Mutational analysis of a nanobody designed against a lactoylglutathione lyase-like lyase

The target is a lactoylglutathione lyase-like lyase from Gammaproteobacteria.

Target sequence, possibly one domain of the protein: MLEKFDLTHVHHVNLLVRDLESAKRAYRAKFNIDFIDESLPSRGVLTSRFRVGESWLVLVQPISEGEPMRQLRERGEGLFLLSLGVAQAEDAVPVSFHDDSHTAGELWEVRDGISGWRIVDFEVAGEPKGQLQLAFPQTD

Starting nanobody, numbered sequentially rather than by an antibody scheme: QVQLQESGGGLVQPGGSLRLSCAASGDTSDLTILGWYRQSPGKQRELVATIVRSGGTYHVYSVKGRFTISRENAKNAWYLQMNSLKPEDTGVYYCHAIDDDLDYSWGQGTQVTVSS

All structures and effects described here are predicted by models, and none has been checked by experiment.

(1) The first mutant combines T50N and R53L in CDR2 of the starting nanobody, which serves as the initial template. T50 rests against target I63, while R53 only grazes target D19. Together the mutations are predicted to weaken binding, and the mutant cannot be placed reliably on the target. Losing a methyl group beside I63 or a positive charge near D19 could be responsible, but the two effects cannot be separated.

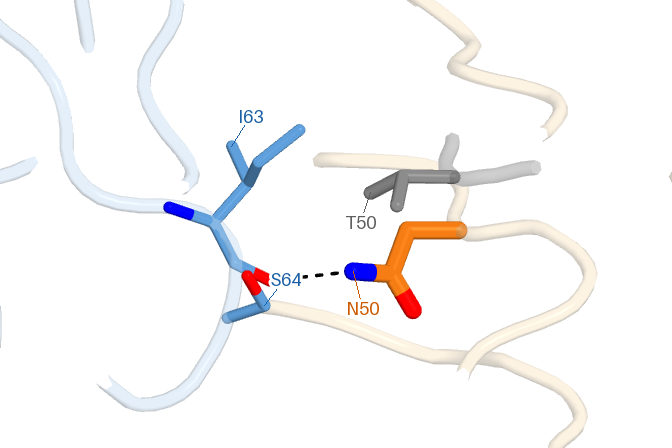
T50N beside target I63 and S64, with the old side chain in gray, the new one in orange and target residues in blue. The close-ups each come from a single predicted structure, whose polar contacts are dashed; some don't hold up in repeat predictions, and the text doesn't count them.

(2) V52Y enlarges a CDR2 side chain that lightly touches target Q61 and I63. This mutation is predicted to weaken binding. No dependable model of the complex emerges, so it is only an inference that the aromatic ring is too large for the space valine occupies.

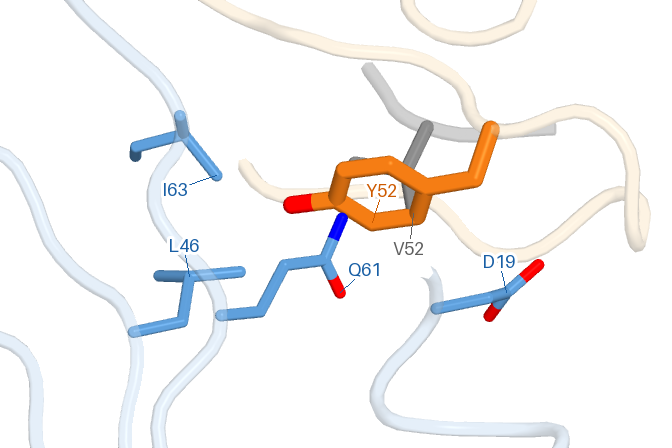
V52Y with target D19, L46, Q61 and I63.

(3) S54E in CDR2 is paired with I98V in CDR3. S54 lies against target E21, and I98 makes marginal contact with target I63 and M69. The prediction is that the pair weakens binding, and the bound arrangement is uncertain. A glutamate beside E21 would bring like charges together, although shortening the hydrophobic side chain at position 98 may also contribute.

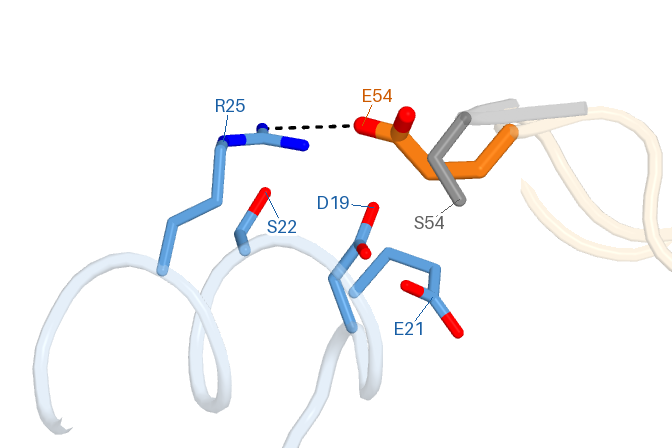
S54E near target D19, E21, S22 and R25.

(4) T50W and Y58I redistribute bulk within CDR2, where both original residues contact target I63 and Y58 also meets target L46. The exchange is predicted to weaken binding and yields no trustworthy complex. Tryptophan may crowd the site, and isoleucine may fail to cover the surface reached by the tyrosine ring.

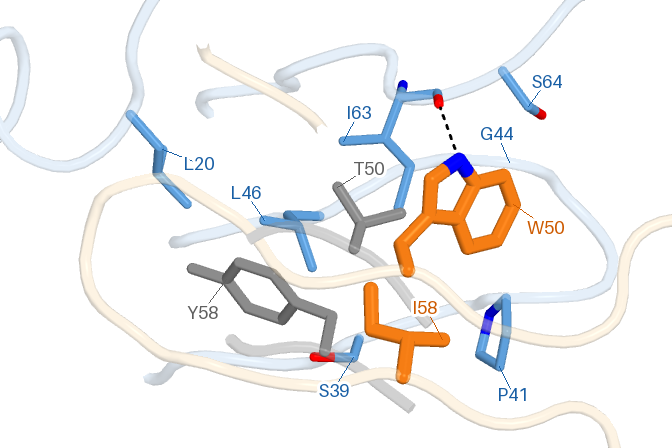
Y58I and T50W among target residues including S39, P41, L46 and I63.

(5) L102E places a carboxylate in CDR3, where leucine nestles against target M69, L72 and R73. Relative to the template, it is expected to weaken binding. The new contacts are unresolved, but any attraction to R73 apparently fails to repay the cost of putting a charge against methionine and leucine.

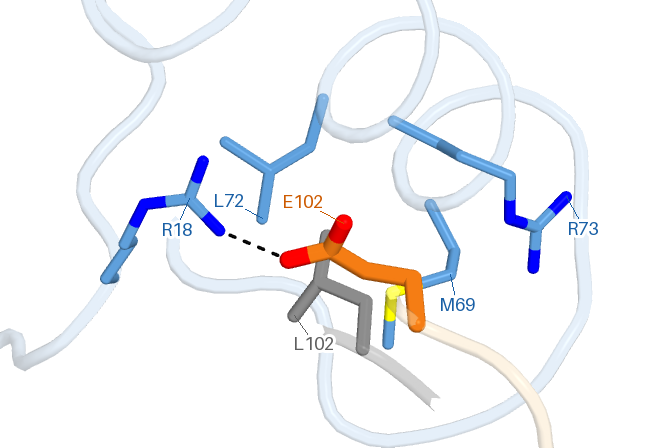
L102E with target R18, M69, L72 and R73.

(6) L102D replaces the same leucine with a shorter acid, again facing target M69, L72 and R73. It too is predicted to weaken binding, with no well-defined complex. As with glutamate, a plausible cause is the loss of a side chain that fits this largely nonpolar patch.

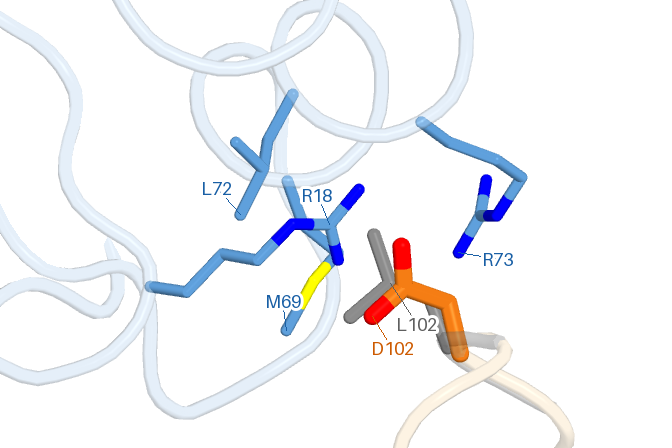
L102D laid onto the template's pose, with target R18, M69, L72 and R73.

(7) T50S removes a methyl group from the CDR2 residue against target I63, while S54Y adds an aromatic ring where serine meets target E21. Modelling indicates that the combination weakens binding. Without a reliable structure, reduced packing at position 50 cannot be distinguished from crowding at position 54. The starting design remains the template.

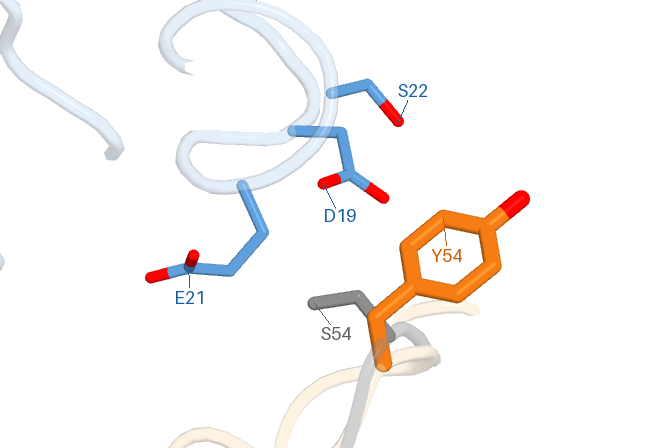
S54Y near target D19, E21 and S22.

(8) G56S adds a small polar side chain at a CDR2 position that has no consistent contact with the target. The mutation is predicted to strengthen binding and is carried forward in a new template. S56 just reaches target E21, a contact too slight to explain the gain. Replacing a flexible glycine might instead help steady the loop.

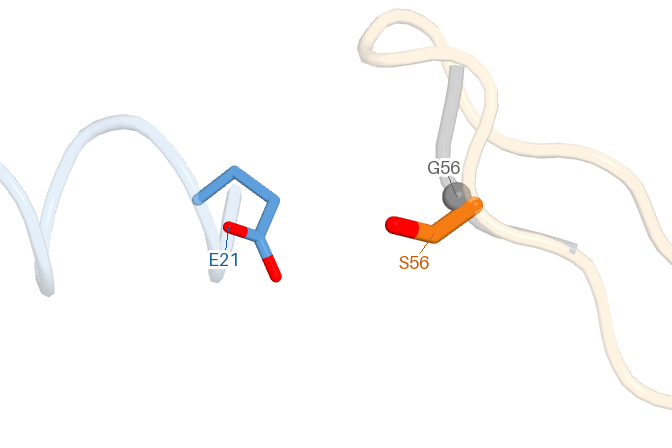
G56S beside target E21.

(9) T50M in CDR2 is combined with Y104K in CDR3. T50 contacts target I63, whereas Y104 lies along target E65 and forms hydrogen bonds with both E65 and target R73. The double mutation is predicted to weaken binding, and its orientation on the target is unclear. Lysine could be attracted to E65 yet repelled by R73, and methionine may be too long for position 50.

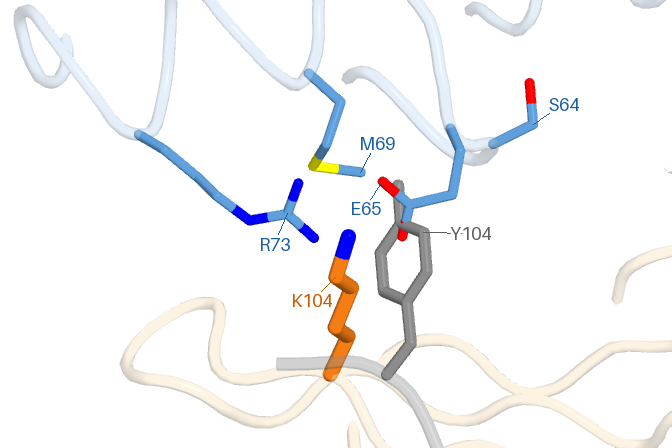
Y104K with target S64, E65, M69 and R73.

(10) Y58H in CDR2 accompanies D100E in CDR3. In the current template, Y58 spreads across target S39, P41, L46 and I63, and D100 has a backbone hydrogen bond with target R18. These mutations are predicted to strengthen binding greatly, and both enter the template. H58 forms a hydrogen bond to S39 and stays against L46, while E100 preserves the backbone bond. Nearby, binder L47 gains contact with P41 and binder V52 with L46, as binder T50 loosens from I63. The smaller ring and its polar contact offer a likely explanation, though neither mutation is examined alone.

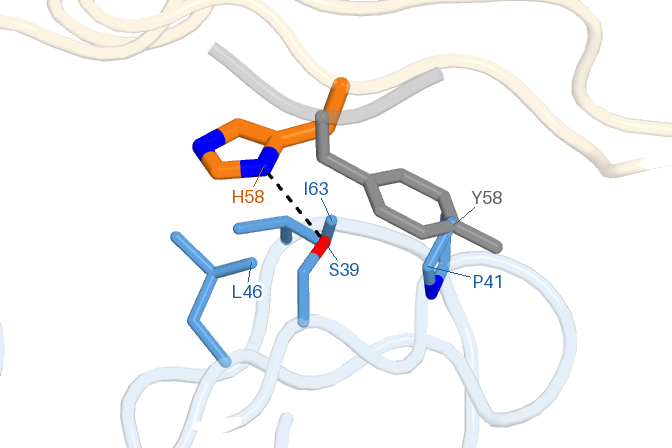
Y58H with target S39, P41, L46 and I63.

(11) T28I alters a CDR1 residue with no persistent target contact, and E100R reverses the charge of the CDR3 residue linked by a backbone hydrogen bond to target R18. The pair is predicted to weaken binding severely, leaving no credible bound structure. Repulsion between the new arginine and R18 is one possibility, but an effect of T28I on CDR1 cannot be excluded.

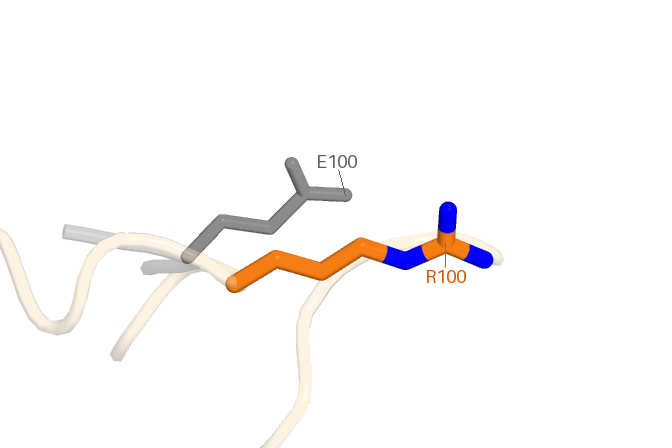
E100R, with no target residue close enough to be drawn.

(12) T50D introduces a negative charge at a CDR2 position that now only brushes target I63. On its own, this mutation is predicted to weaken binding sharply. The complex cannot be modelled with confidence, but a carboxylate would probably be costly to strip of water beside an isoleucine. A lightly contacting position can thus still be selective.

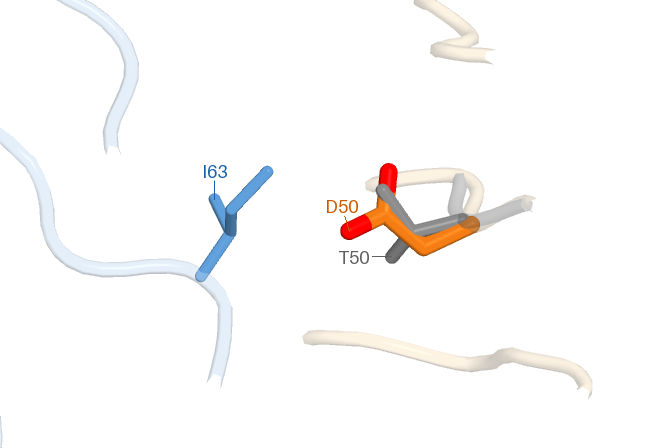
T50D superimposed on the template's pose, beside target I63.

(13) L102M exchanges one hydrophobic CDR3 residue for another. In this template, leucine sits against target M69, L72 and R73 and also has a backbone hydrogen bond with R73. The substitution is predicted to weaken binding greatly, and no new contacts can be assigned. Taken with the two acidic mutants, this suggests that the site favors leucine's branched shape and that hydrophobicity alone is insufficient.

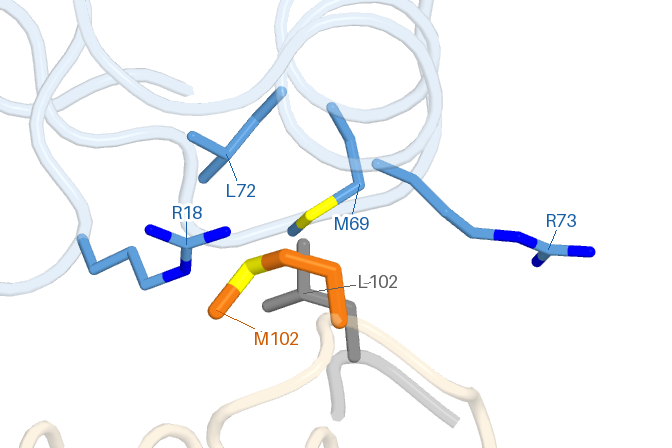
L102M with target R18, M69, L72 and R73.

(14) H58D and Y104L alter CDR2 and CDR3 together. H58 forms a hydrogen bond to target S39 and contacts target L46, while Y104 forms hydrogen bonds to target E65 and R73. In the prediction, the mutations weaken binding substantially. D58 now lies against target I63 and L104 against E65, with none of those hydrogen bonds retained. Elsewhere in the binder, Y37 bonds to the E65 backbone, T50 regains I63, L47 shifts from target P41 to S64, and L102 loses target M69. Losing the histidine's interactions may be the main cost, but the leucine could share responsibility.

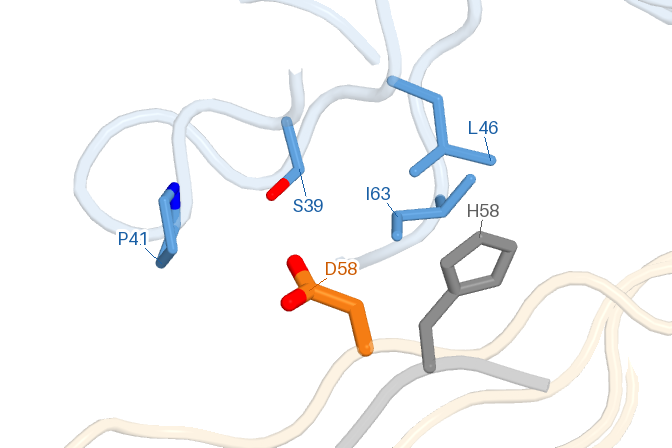
H58D with target S39, P41, L46 and I63.

(15) I98P puts proline near the start of CDR3, where isoleucine lightly contacts target I63 and M69. It is expected to weaken binding markedly, and the mutant has no clear placement on the target. Because proline restricts the backbone and lacks an amide hydrogen, it may distort the loop that presents binder E100 and L102.

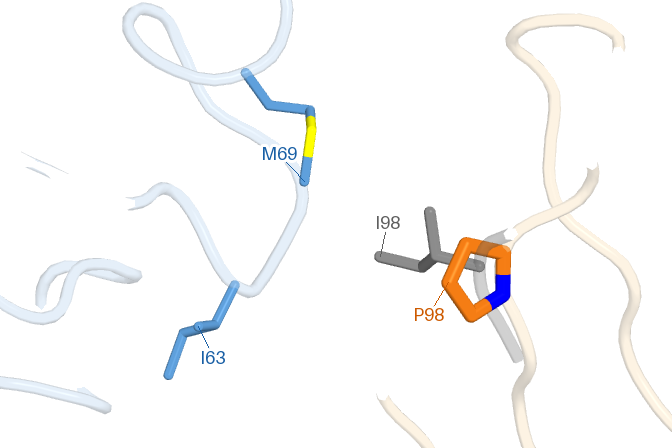
I98P laid onto the template's pose, with target I63 and M69.

(16) Y104S removes the CDR3 ring that lies along target E65 and whose residue forms hydrogen bonds to E65 and target R73. The mutation is predicted to strengthen binding and joins the template. S104 scarcely reaches either partner, and binder L102 loses target M69. However, framework Y37 gains a hydrogen bond to the E65 backbone, framework L47 meets target S64, and binder V52 settles against target I63. A small side chain may let the nanobody seat more favorably. Similar framework contacts appear in the H58D/Y104L mutant, so they alone do not ensure a gain.

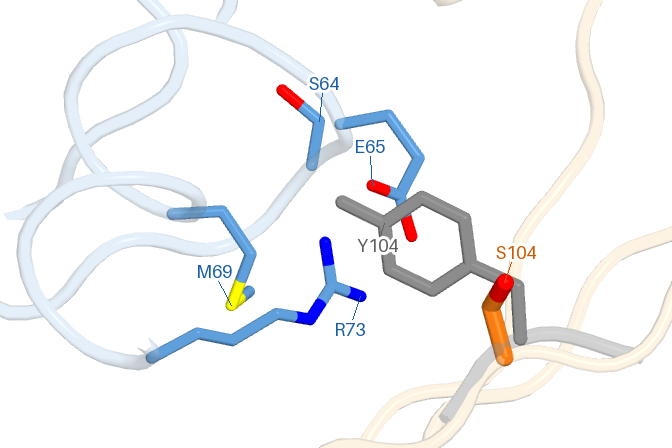
Y104S with target S64, E65, M69 and R73.

(17) T50W, now as a single mutation, replaces the CDR2 threonine that grazes target I63. It is predicted to weaken binding by a wide margin. W50 packs against target P41 and I63, and binder L102 recovers target M69. Meanwhile, binder Y37 loses its bond to the target E65 backbone, binder L47 loses P41, and binder V52 loses target L46. The bulky ring seems to make its own contacts at the expense of its neighbors.

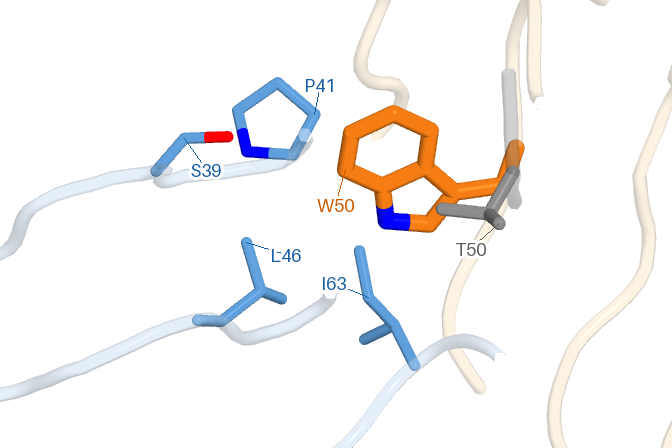
T50W with target S39, P41, L46 and I63.

(18) T50P substitutes a compact ring for the same threonine at the edge of target I63. The model predicts that this weakens binding, though less than tryptophan does. P50 makes fuller contact with I63, so the contacts do not explain the loss. Proline may disturb the backbone leading into CDR2, and the template is kept.

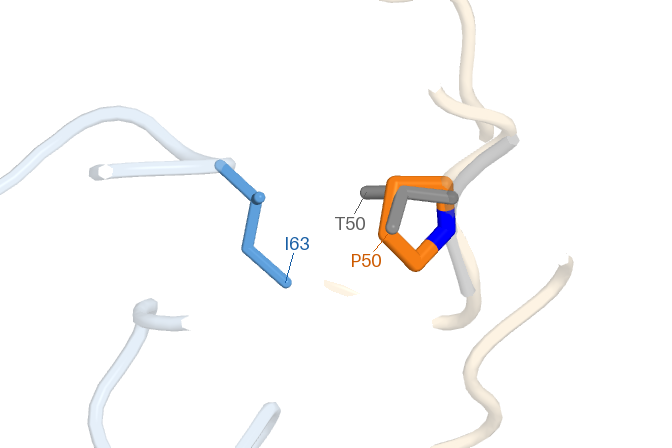
T50P beside target I63.

The best design overall is mutant 16, which carries G56S, Y58H, D100E and Y104S. Together these mutations are predicted to strengthen binding greatly over the starting nanobody, and the interface is modelled with confidence.

Final sequence: QVQLQESGGGLVQPGGSLRLSCAASGDTSDLTILGWYRQSPGKQRELVATIVRSGSTHHVYSVKGRFTISRENAKNAWYLQMNSLKPEDTGVYYCHAIDEDLDSSWGQGTQVTVSS

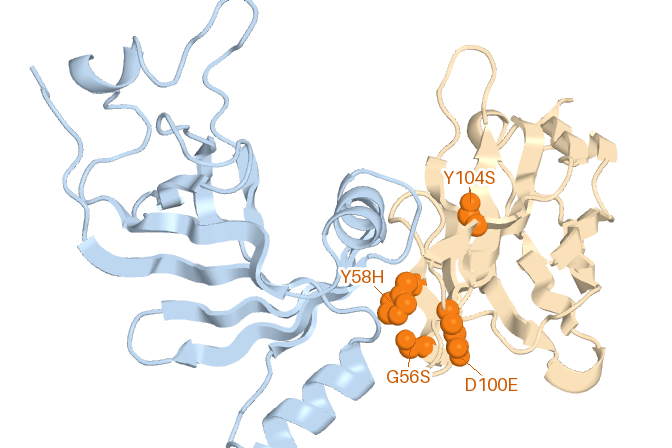
The whole final complex, with the target in pale blue, the binder in pale orange and side chains that differ from the start as orange spheres.

The predictions favor a binder that covers the target's nonpolar patches with moderately sized side chains and adds a few well-placed hydrogen bonds. Binder I33 and V52 cover target I63, V52 and H58 meet target L46, and I98 contacts target M69. Leucine is preferred at binder position 102, against target R18, L72 and R73. Histidine at 58, bonded to target S39, is favored in combination with glutamate at 100, which keeps the backbone bond with R18. Serine suits positions 56 and 104. The framework also carries part of the interface: L47 and V60 lie against target P41, while Y37 and W106 join CDR3 H96 around target E65, with Y37 and H96 supplying hydrogen bonds.

The predictions disfavor acids or methionine at binder position 102, tyrosine at 52, proline at 98, and aspartate, tryptophan or proline in place of T50. Acids at 54 or 58 and arginine at 100 are also suspect, although that evidence comes only from double mutants. Overall, the models favor side chains that let their neighbors reach the target, even when a larger residue would make more contact itself.